# Minibinder mutations against a bacterial DUF3124 domain-containing protein

The target is a DUF3124 domain-containing protein from bacteria, and the sequence shown may be just one domain of it.

Target sequence: MNTGQIRTIPWALFFFIGFLYLASCQKILGTFTPVYYNIANNTNNQLSVFYAYNPHDGGQPYDSILTIEAGQKRTLVVQLFSYHYAENPESEDTLRLITQLLVFDSDSVVSQKNFRLTKYWKFSEYATKSELGLNIKSHDF

The site spans several strands and their neighbouring loops, mixing hydrophobic patches with polar and charged residues. The binder, 66 residues long, meets it with an N-terminal loop and two helices.

Starting binder sequence: QKKLRFTKKEKEEIIKALREQNKRYVKLEKEFEKNGKDPDKLYRELQRKLDKETRELIESIAKKRQ

This is the structural model for those sequences.
């Protein structure tokens, strides 16, 4: 039988094709850039990070506690910004969307460094995302 | 510079107080947006006050054990 009609498509292939279509559409529209707020733990201790997030995009403000193992990097939040995404969205002296940020080490020593100061966050631009990276070191305690 | 080490109870107290502080500041920010005044200036001033209050809160809890 060589009539050429494809009657069944495996579920995996169907979802793969749909994913490629969605990825292409997102790239064509280019309306939002995800910005990853990352914290790298460059100490020998586990860190406990308390933060408060106010997204200012209509999303619900919240707070949370994030644990970062020694030598690990974790994402605090991912914020979508409008399609004018060639620039660092943090233009003020302190972060706009992270309204509180407090870091404890494994001995519950609080860092007295104000990690909300934008100067401590390095902006890096990549093809489909951007990063604001904070590097926490032992001498910050 | 002197390290500030807290007990588990003191850490919980700090976090609880920060949550209450944040609720107040979120409410104030919404009221500024509704009133239509120069929100960028007021927002920056609000953030500076929040940072100062956070530092003072931590210091006050550290002093309570003296």
């Amino acid at each position: 039988m060589n009539t050429g009609q494809i009657r069944t498509i495996p579920w995996a292939l169907f979802f793969f094709i749909g994913f490629l279509y969605l990825a292409s559409c997102q790239k064509i529209l280019g309306t939002f850039t995800p910005v990853y707020y990352n914290i790298a733990n460059n100490t020998n201790n586990q860190l406990s990070v308390f933060y408060a997030y106010n997204p200012h995009d209509g999303g619900q403000p919240y707070d949370s506690i994030l644990t970062i193992e020694a030598g690990q990097k974790r994402t605090l939040v991912v914020q979508l910004f409008s399609y004018h995404y060639a620039e660092n969205p943090e233009s003020e002296d302190t972060l706009r969307l992270i309204t509180q940020l407090l870091v404890f080490d494994s001995d519950s020593v609080v860092s007295q460094k104000n990690f909300r100061l934008t100067k401590y966050w390095k902006f890096s631009e990549y093809a489909t995302k951007s990063e604001l990276g904070l590097n926490i070191k032992s001498h910050d305690f | 510079q002197k390290k500030l080490r807290f007990t588990k109870k003191e850490k919980e107290e700090i976090i609880k107080a920060l949550r209450e502080q944040n609720k107040r500041y979120v409410k104030l920010e919404k009221e500024f947006e509704k009133n239509g005044k120069d929100p960028d200036k007021l927002y920056r001033e609000l953030q500076r006050k929040l940072d100062k209050e956070t530092r003072e809160l931590i210091e006050s809890i550290a002093k309570k054990r003296q």

The binder's loop runs along target residues Ser108 to Gln112. Helix 1 crosses the target's Phe104, Phe50 and Gln100 toward Asn54 and Pro61, while helix 2 reaches the target's Glu92, Arg96 and Arg116.

All structures and outcomes here are computed predictions of the interface, and none has been checked by experiment. Each design adds binder mutations to the template, meaning the best design so far, and is compared with it.

## Design 1: p.Asn22His

What happens when histidine replaces asparagine in helix 1?

Result: The mutation is predicted to strengthen binding, and this design becomes the template. Binder Asn22 hydrogen-bonds to target Thr99, whereas His22 rests against target Ala52, Pro61 and Tyr62. Binder Tyr25 also comes into contact with Thr99. The flat imidazole ring probably covers this surface better than a small amide while staying polar.

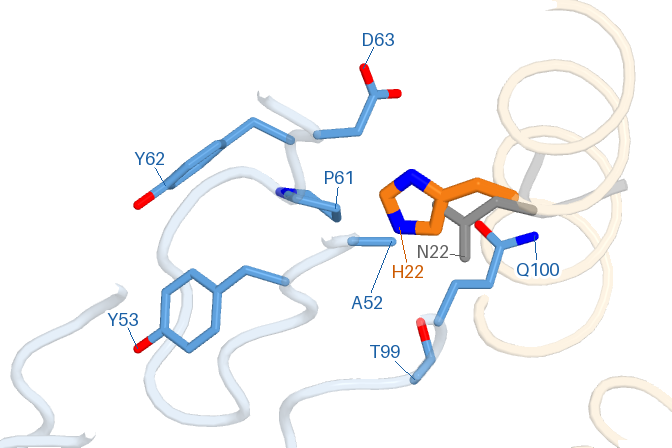
Binder p.Asn22His, with the old side chain in gray, the new in orange, and target residues including Ala52, Pro61, Tyr62 and Thr99 in blue. Only one of the repeated predictions is pictured each time, with dashes for its possible hydrogen bonds; the description keeps to bonds found in a majority of the models.

## Design 2: p.Ile14Leu

How does the design respond when a helix 1 isoleucine becomes its isomer, leucine?

Result: Predicted binding is weaker, so the template stays. The side chain moves from target Phe104 to Leu102. Nearby, binder Lys11 loses its hydrogen bond to target Ser48, and binder Ile15 leaves target Ile65. With size unchanged, side-chain shape seems to matter for seating the helix.

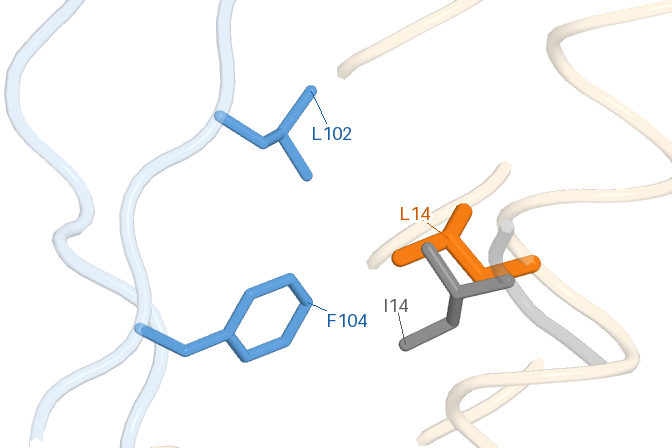
Binder p.Ile14Leu beside target Leu102 and Phe104.

## Design 3: p.Arg5Met + p.Ile14Glu + p.Tyr25Ile

What follows from methionine in the loop, together with glutamate and isoleucine in helix 1?

Result: This design is expected to be a much weaker binder and is dropped. Binder Met5 and Ile25 retain the contacts with target Val109 and Thr99, respectively, but Glu14 gives up target Phe104 and only grazes Leu102. A charge beside that hydrophobic patch is plausibly costly, although no single mutation can be assigned the blame.

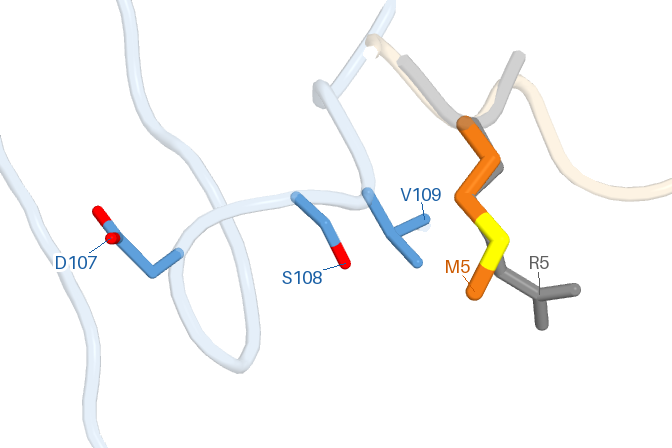
Binder p.Arg5Met with target Asp107, Ser108 and Val109.

## Design 4: p.Arg48Lys

Does exchanging one positive side chain for another in helix 2 matter?

Result: Predicted binding is about the same, and the template is kept. Neither residue has a lasting contact with the target, which probably explains the tolerance. Binder Gln47 loses its hydrogen bond to target Thr94 at no evident cost.

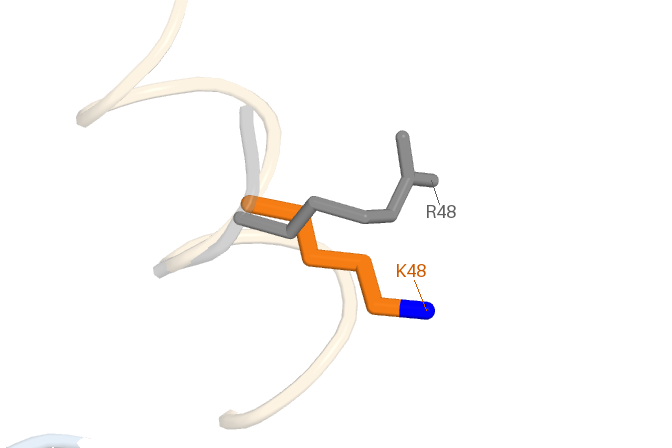
Binder p.Arg48Lys, with no target residue near enough to be drawn.

## Design 5: p.Lys2Ser + p.Leu4Val + p.Phe6Tyr

What do two shorter side chains and an added hydroxyl do in the N-terminal loop?

Result: The predicted effect is negative, and none is retained. Binder Ser2 lacks the backbone hydrogen bond that Lys2 makes to target Gln112. Binder Val4 only brushes the target, where Leu4 pairs backbones with target Val110 and leans on Val110 and Gln112. Binder Tyr6 preserves the contacts of Phe6. A loosened loop is a likely cause, but this design does not separate the mutations.

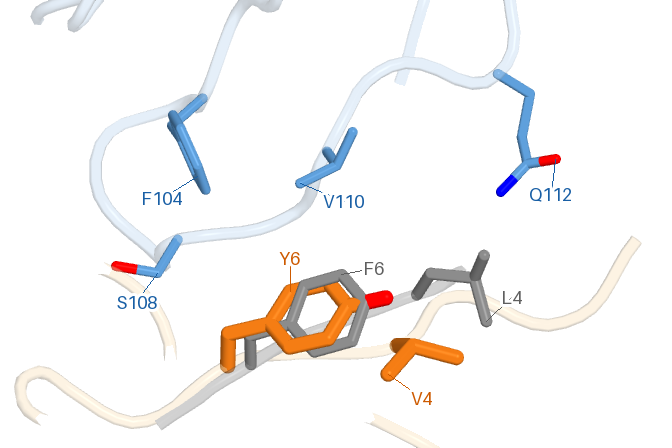
Binder p.Leu4Val and p.Phe6Tyr with target Phe104, Ser108, Val110 and Gln112.

## Design 6: p.Leu18Ala

What is the effect of alanine in place of leucine in the middle of helix 1?

Result: The mutation is predicted to weaken binding, so leucine stays. Binder Leu18 lies against target Phe50, Gln100 and Leu102. Alanine keeps Phe50 and Gln100, including the backbone hydrogen bond to the latter, but cannot reach Leu102. Its methyl group probably leaves hydrophobic space unfilled.

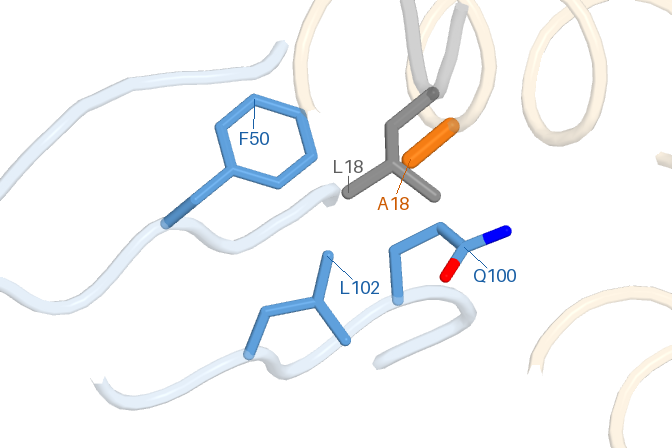
Binder p.Leu18Ala among target Phe50, Gln100 and Leu102.

## Design 7: p.Phe6Tyr

How does tyrosine at loop position 6 fare on its own?

Result: The design is inferior by the score and is set aside. Like phenylalanine, tyrosine pairs backbones with target Ser108 and touches Val110. It adds contact with target Phe104, Ser108 and Val109, plus a hydrogen bond to the backbone of target Asp105. These gains do not explain the decline; one possibility is the cost of stripping water from the hydroxyl.

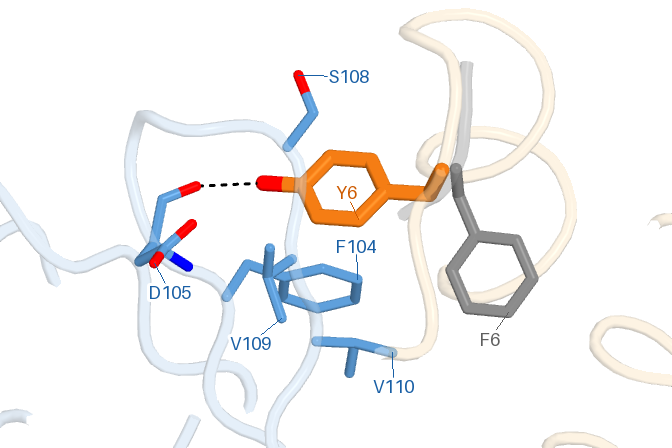
Binder p.Phe6Tyr with target Phe104, Asp105, Ser108, Val109 and Val110.

## Design 8: p.Ile14Pro

What does proline do at position 14 of helix 1?

Result: Predicted binding is far weaker, and the template stands. Binder Ile14 sits against target Phe104, but the proline design cannot be placed reliably on the target, so its contacts are unknown. Proline lacks the backbone amide hydrogen that a helix uses and may distort this one.

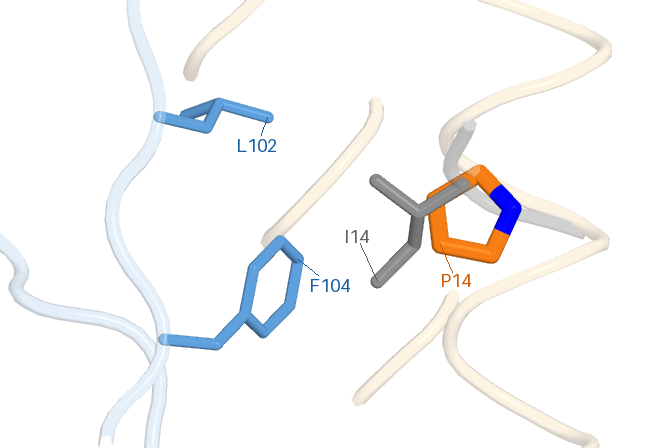
Binder p.Ile14Pro with target Leu102 and Phe104.

## Design 9: p.Leu18Ile

How does isoleucine compare with leucine at position 18 of helix 1?

Result: The design is expected to be a weaker binder and is not kept. Isoleucine still touches target Phe50, Gln100 and Leu102, but the backbone hydrogen bond to Gln100 disappears. As with alanine here, binder Ile15 leaves target Ile65 and binder His22 leaves target Tyr62. This suggests that the helix depends on leucine's shape as well as its bulk.

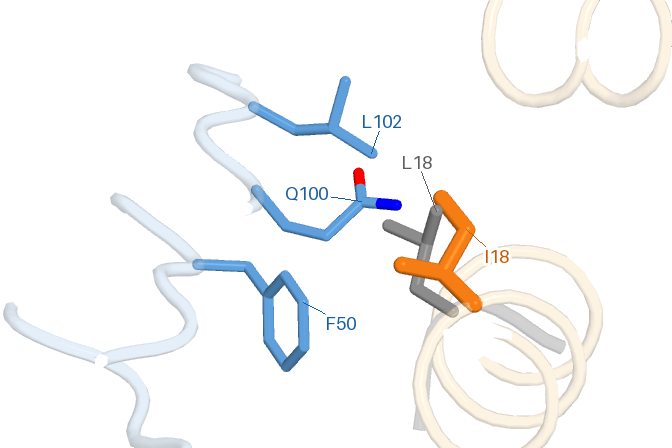
Binder p.Leu18Ile among target Phe50, Gln100 and Leu102.

## Design 10: p.Val26Leu

What comes of a longer hydrophobic side chain farther along helix 1?

Result: The predicted effect is neutral, and valine stays. Both residues rest on target Pro61, and leucine's extra carbon finds no new partner.

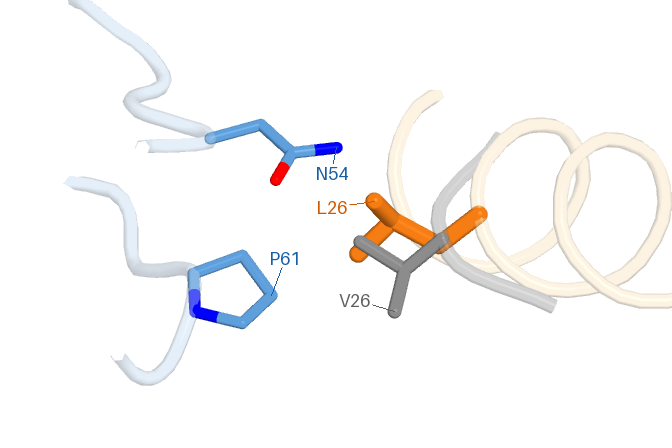
Binder p.Val26Leu near target Asn54 and Pro61.

## Design 11: p.Leu4Trp + p.Tyr25Trp + p.Arg44Ile

What happens with tryptophans in the loop and helix 1, plus isoleucine in helix 2?

Result: Together they are predicted to weaken binding, and the template is unchanged. Binder Trp4 keeps the contacts with target Val110 and Gln112, and binder Trp25 stays on target Thr99. Binder Ile44 touches target Glu92 but cannot form arginine's salt bridge. Elsewhere, binder Arg48 gains a salt bridge to target Asp93, while binder Lys11 loses target Ser48. The cost cannot be traced to any one mutation.

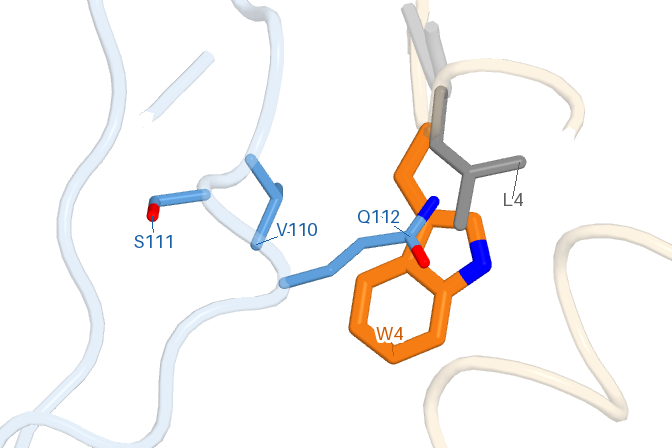
Binder p.Leu4Trp beside target Val110, Ser111 and Gln112.

## Design 12: p.Lys3Arg

Does arginine behave differently from lysine at loop position 3?

Result: The two designs are about level by the score, so lysine remains. Both residues contact target Val109 and Phe141. Arginine adds a hydrogen bond to the Phe141 backbone, which may do little more than replace a bond to water.

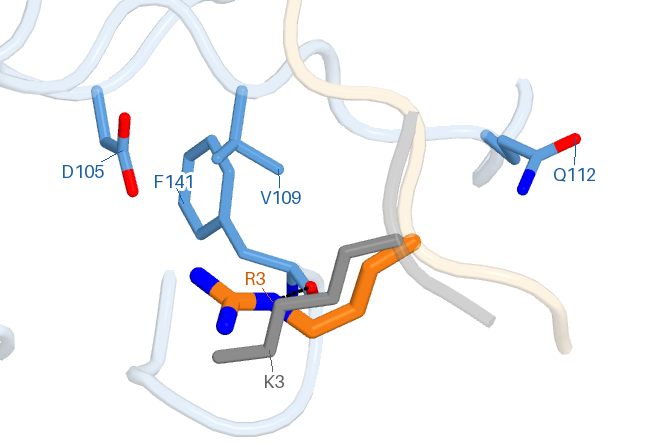
Binder p.Lys3Arg with target Asp105, Val109, Gln112 and Phe141.

## Design 13: p.Arg44Tyr

What if an aromatic ring replaces the charge at position 44 of helix 2?

Result: Predicted binding hardly changes, and the template keeps arginine. Tyrosine gives up the salt bridge with target Glu92 but lies against both Glu92 and target Arg96. Either the new contact compensates or the salt bridge contributes little.

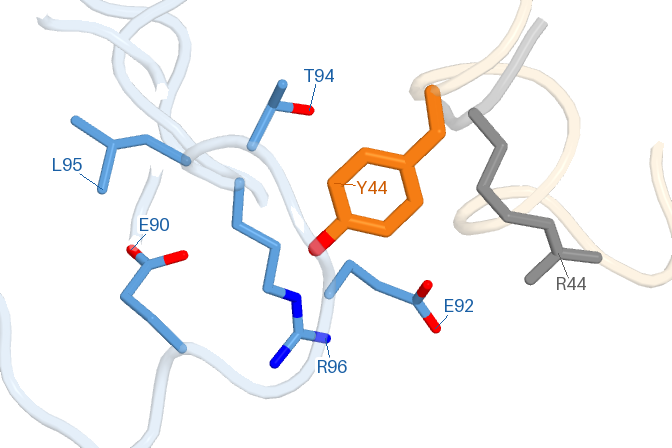
Binder p.Arg44Tyr with target residues including Glu92 and Arg96.

## Design 14: p.Arg5Lys + p.Glu29Lys + p.Arg48Lys

What is the effect of placing lysines in the loop and both helices?

Result: This design is superior by the score and becomes the template, with all three mutations. Binder Lys5 keeps target Val109 and adds contact with the acidic target Asp107. Binder Lys29 only skims target Asn54 and Pro55, where Glu29 hydrogen-bonds to Asn54. Meanwhile, binder His22 gains hydrogen bonds to target Asn54 and Asp63. Binder Lys48 has no steady partner and is neutral alone, so the gain probably involves position 5, position 29 or both.

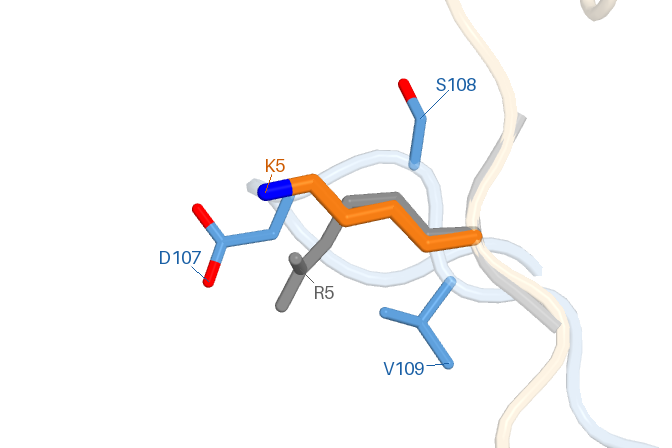
Binder p.Arg5Lys with target Asp107, Ser108 and Val109.

## Design 15: p.Leu18Ala

How does alanine at helix 1 position 18 fare on the new template?

Result: The predicted effect is again negative, and leucine is retained. Alanine touches target Phe50 and Gln100 but loses Leu102 and, this time, the backbone hydrogen bond to Gln100. Binder Ile14 also leaves target Phe104. The repeat supports the inference that leucine helps seat the helix.

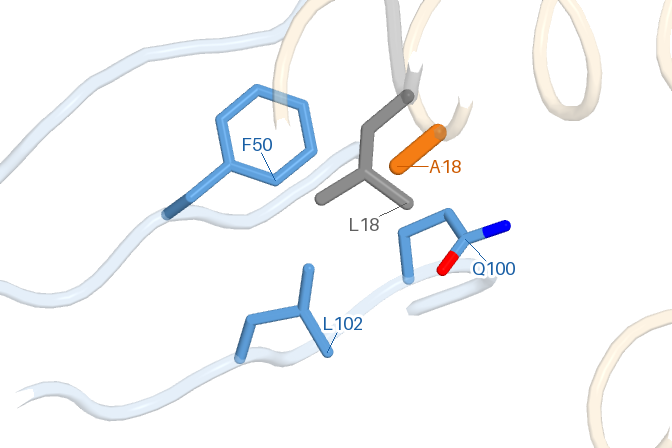
Binder p.Leu18Ala with target Phe50, Gln100 and Leu102.

## Design 16: p.Ile58Tyr

What does tyrosine in place of isoleucine do late in helix 2?

Result: Binding is predicted to stay much the same, and the mutation is not adopted. Binder Ile58 makes only glancing contact with target Leu102 and Val110, while tyrosine settles on both and on target Gln112. Losses elsewhere may offset this, including the salt bridge from binder Asp40 to target Arg96.

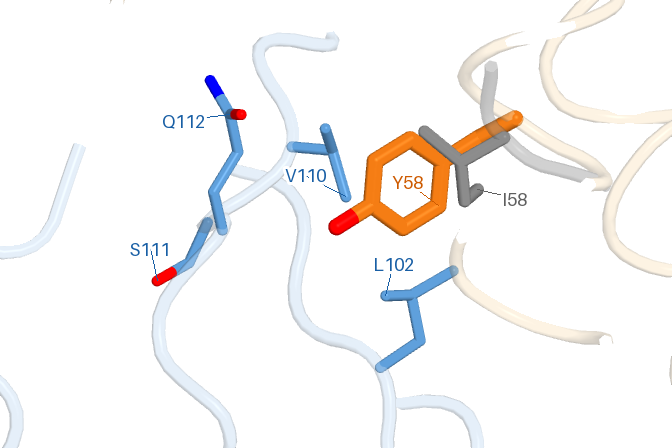
Binder p.Ile58Tyr near target Leu102, Val110, Ser111 and Gln112.

## Design 17: p.Lys29Arg

Does arginine behave differently from lysine at position 29 of helix 1?

Result: The design is expected to be a stronger binder and becomes the template. Where lysine scarcely reaches target Asn54 and Pro55, arginine hydrogen-bonds to both backbones and rests against Asn54. Its longer reach and guanidinium donors appear to suit this loop's carbonyl oxygens. Helix 2 contacts also shift, with binder Asp40 gaining a hydrogen bond to target His56.

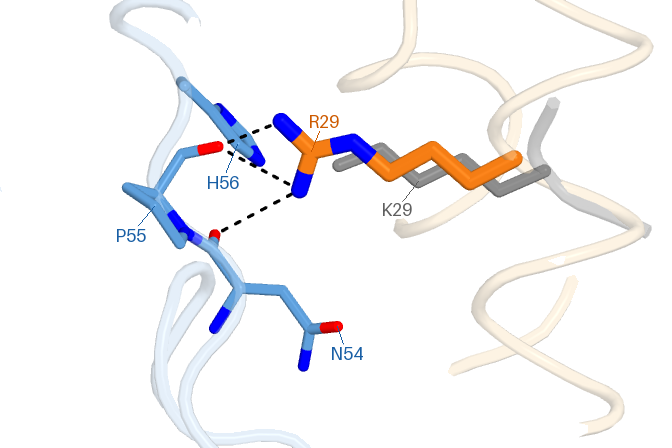
Binder p.Lys29Arg beside target Asn54, Pro55 and His56.

## Design 18: p.Phe6Leu

What happens when leucine replaces the aromatic residue at loop position 6?

Result: Predicted binding is weaker, so phenylalanine stays. Leucine preserves the links to target Ser108 and Val110 and adds target Phe104. However, binder Leu4, Lys11 and Ile14 lose target Gln112, Ser48 and Phe104, respectively. Since tyrosine also fares worse, the plain phenyl ring may fit best among these neighbours.

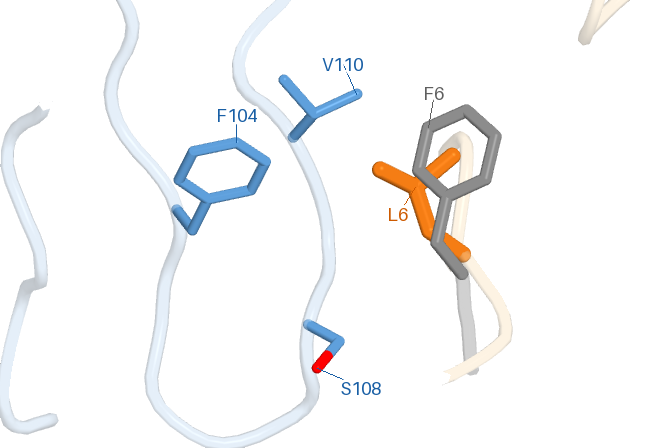
Binder p.Phe6Leu with target Phe104, Ser108 and Val110.

## Design 19: p.Leu4Met

How does unbranched methionine compare with leucine at loop position 4?

Result: The mutation is predicted to weaken binding and is not kept. Methionine maintains the backbone pairing with target Val110 and the contacts with Val110 and Gln112, so the local contacts offer no explanation. Farther away, binder Asp40 loses target His56 and Arg96, which may reflect a shift of the binder.

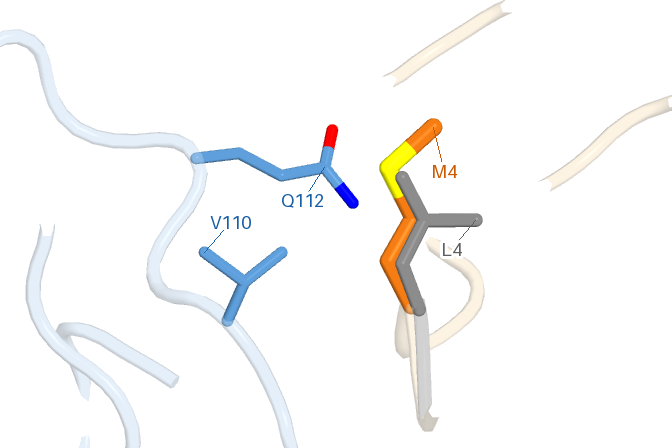
Binder p.Leu4Met beside target Val110 and Gln112.

## The final design: p.Arg5Lys + p.Asn22His + p.Glu29Arg + p.Arg48Lys

Design 17 is the best overall. It is expected to be a much stronger binder than the starting design, and its interface is predicted with confidence.

Final binder sequence: QKKLKFTKKEKEEIIKALREQHKRYVKLRKEFEKNGKDPDKLYRELQKKLDKETRELIESIAKKRQ

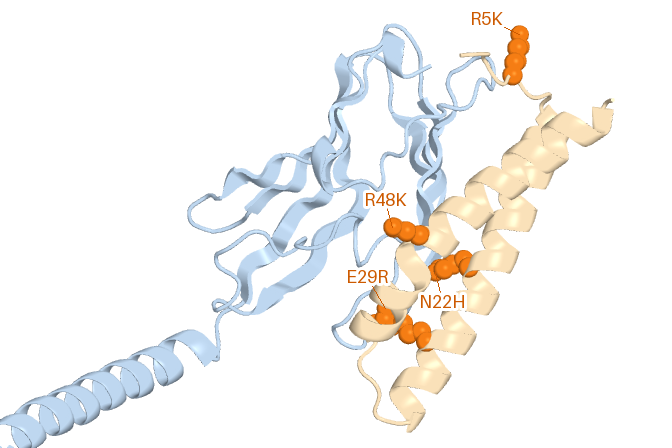
The whole final complex, with the target in pale blue, the binder in pale orange, and side chains that differ from the start as orange spheres.

## What this target wants from a binder

The predictions favor a binder loop that pairs its backbone with target Ser108 and Val110, with leucine at position 4 and phenylalanine at position 6. In helix 1, they favor hydrophobic side chains of particular shapes: Ile14 against target Phe104, and Leu18 against target Phe50, Gln100 and Leu102.

Farther along that helix, the preference turns polar. Histidine at position 22 combines ring contact with hydrogen bonds to target Asn54 and Asp63, and arginine at position 29 reaches the backbone of target Asn54 and Pro55. Binder Lys5 near target Asp107 may help, though it is never tested alone. Binder Asp40 and Asp51 form salt bridges to target Arg96 and Arg116, but their importance is untested. Binder positions 3, 26, 44, 48 and 58 tolerate the single mutations tried.

The predictions argue against proline, leucine and probably a negative charge at binder position 14, alanine or isoleucine at 18, tyrosine or leucine at 6, and methionine at 4. At these hydrophobic positions, even conservative mutations that keep or add contacts are predicted to weaken binding.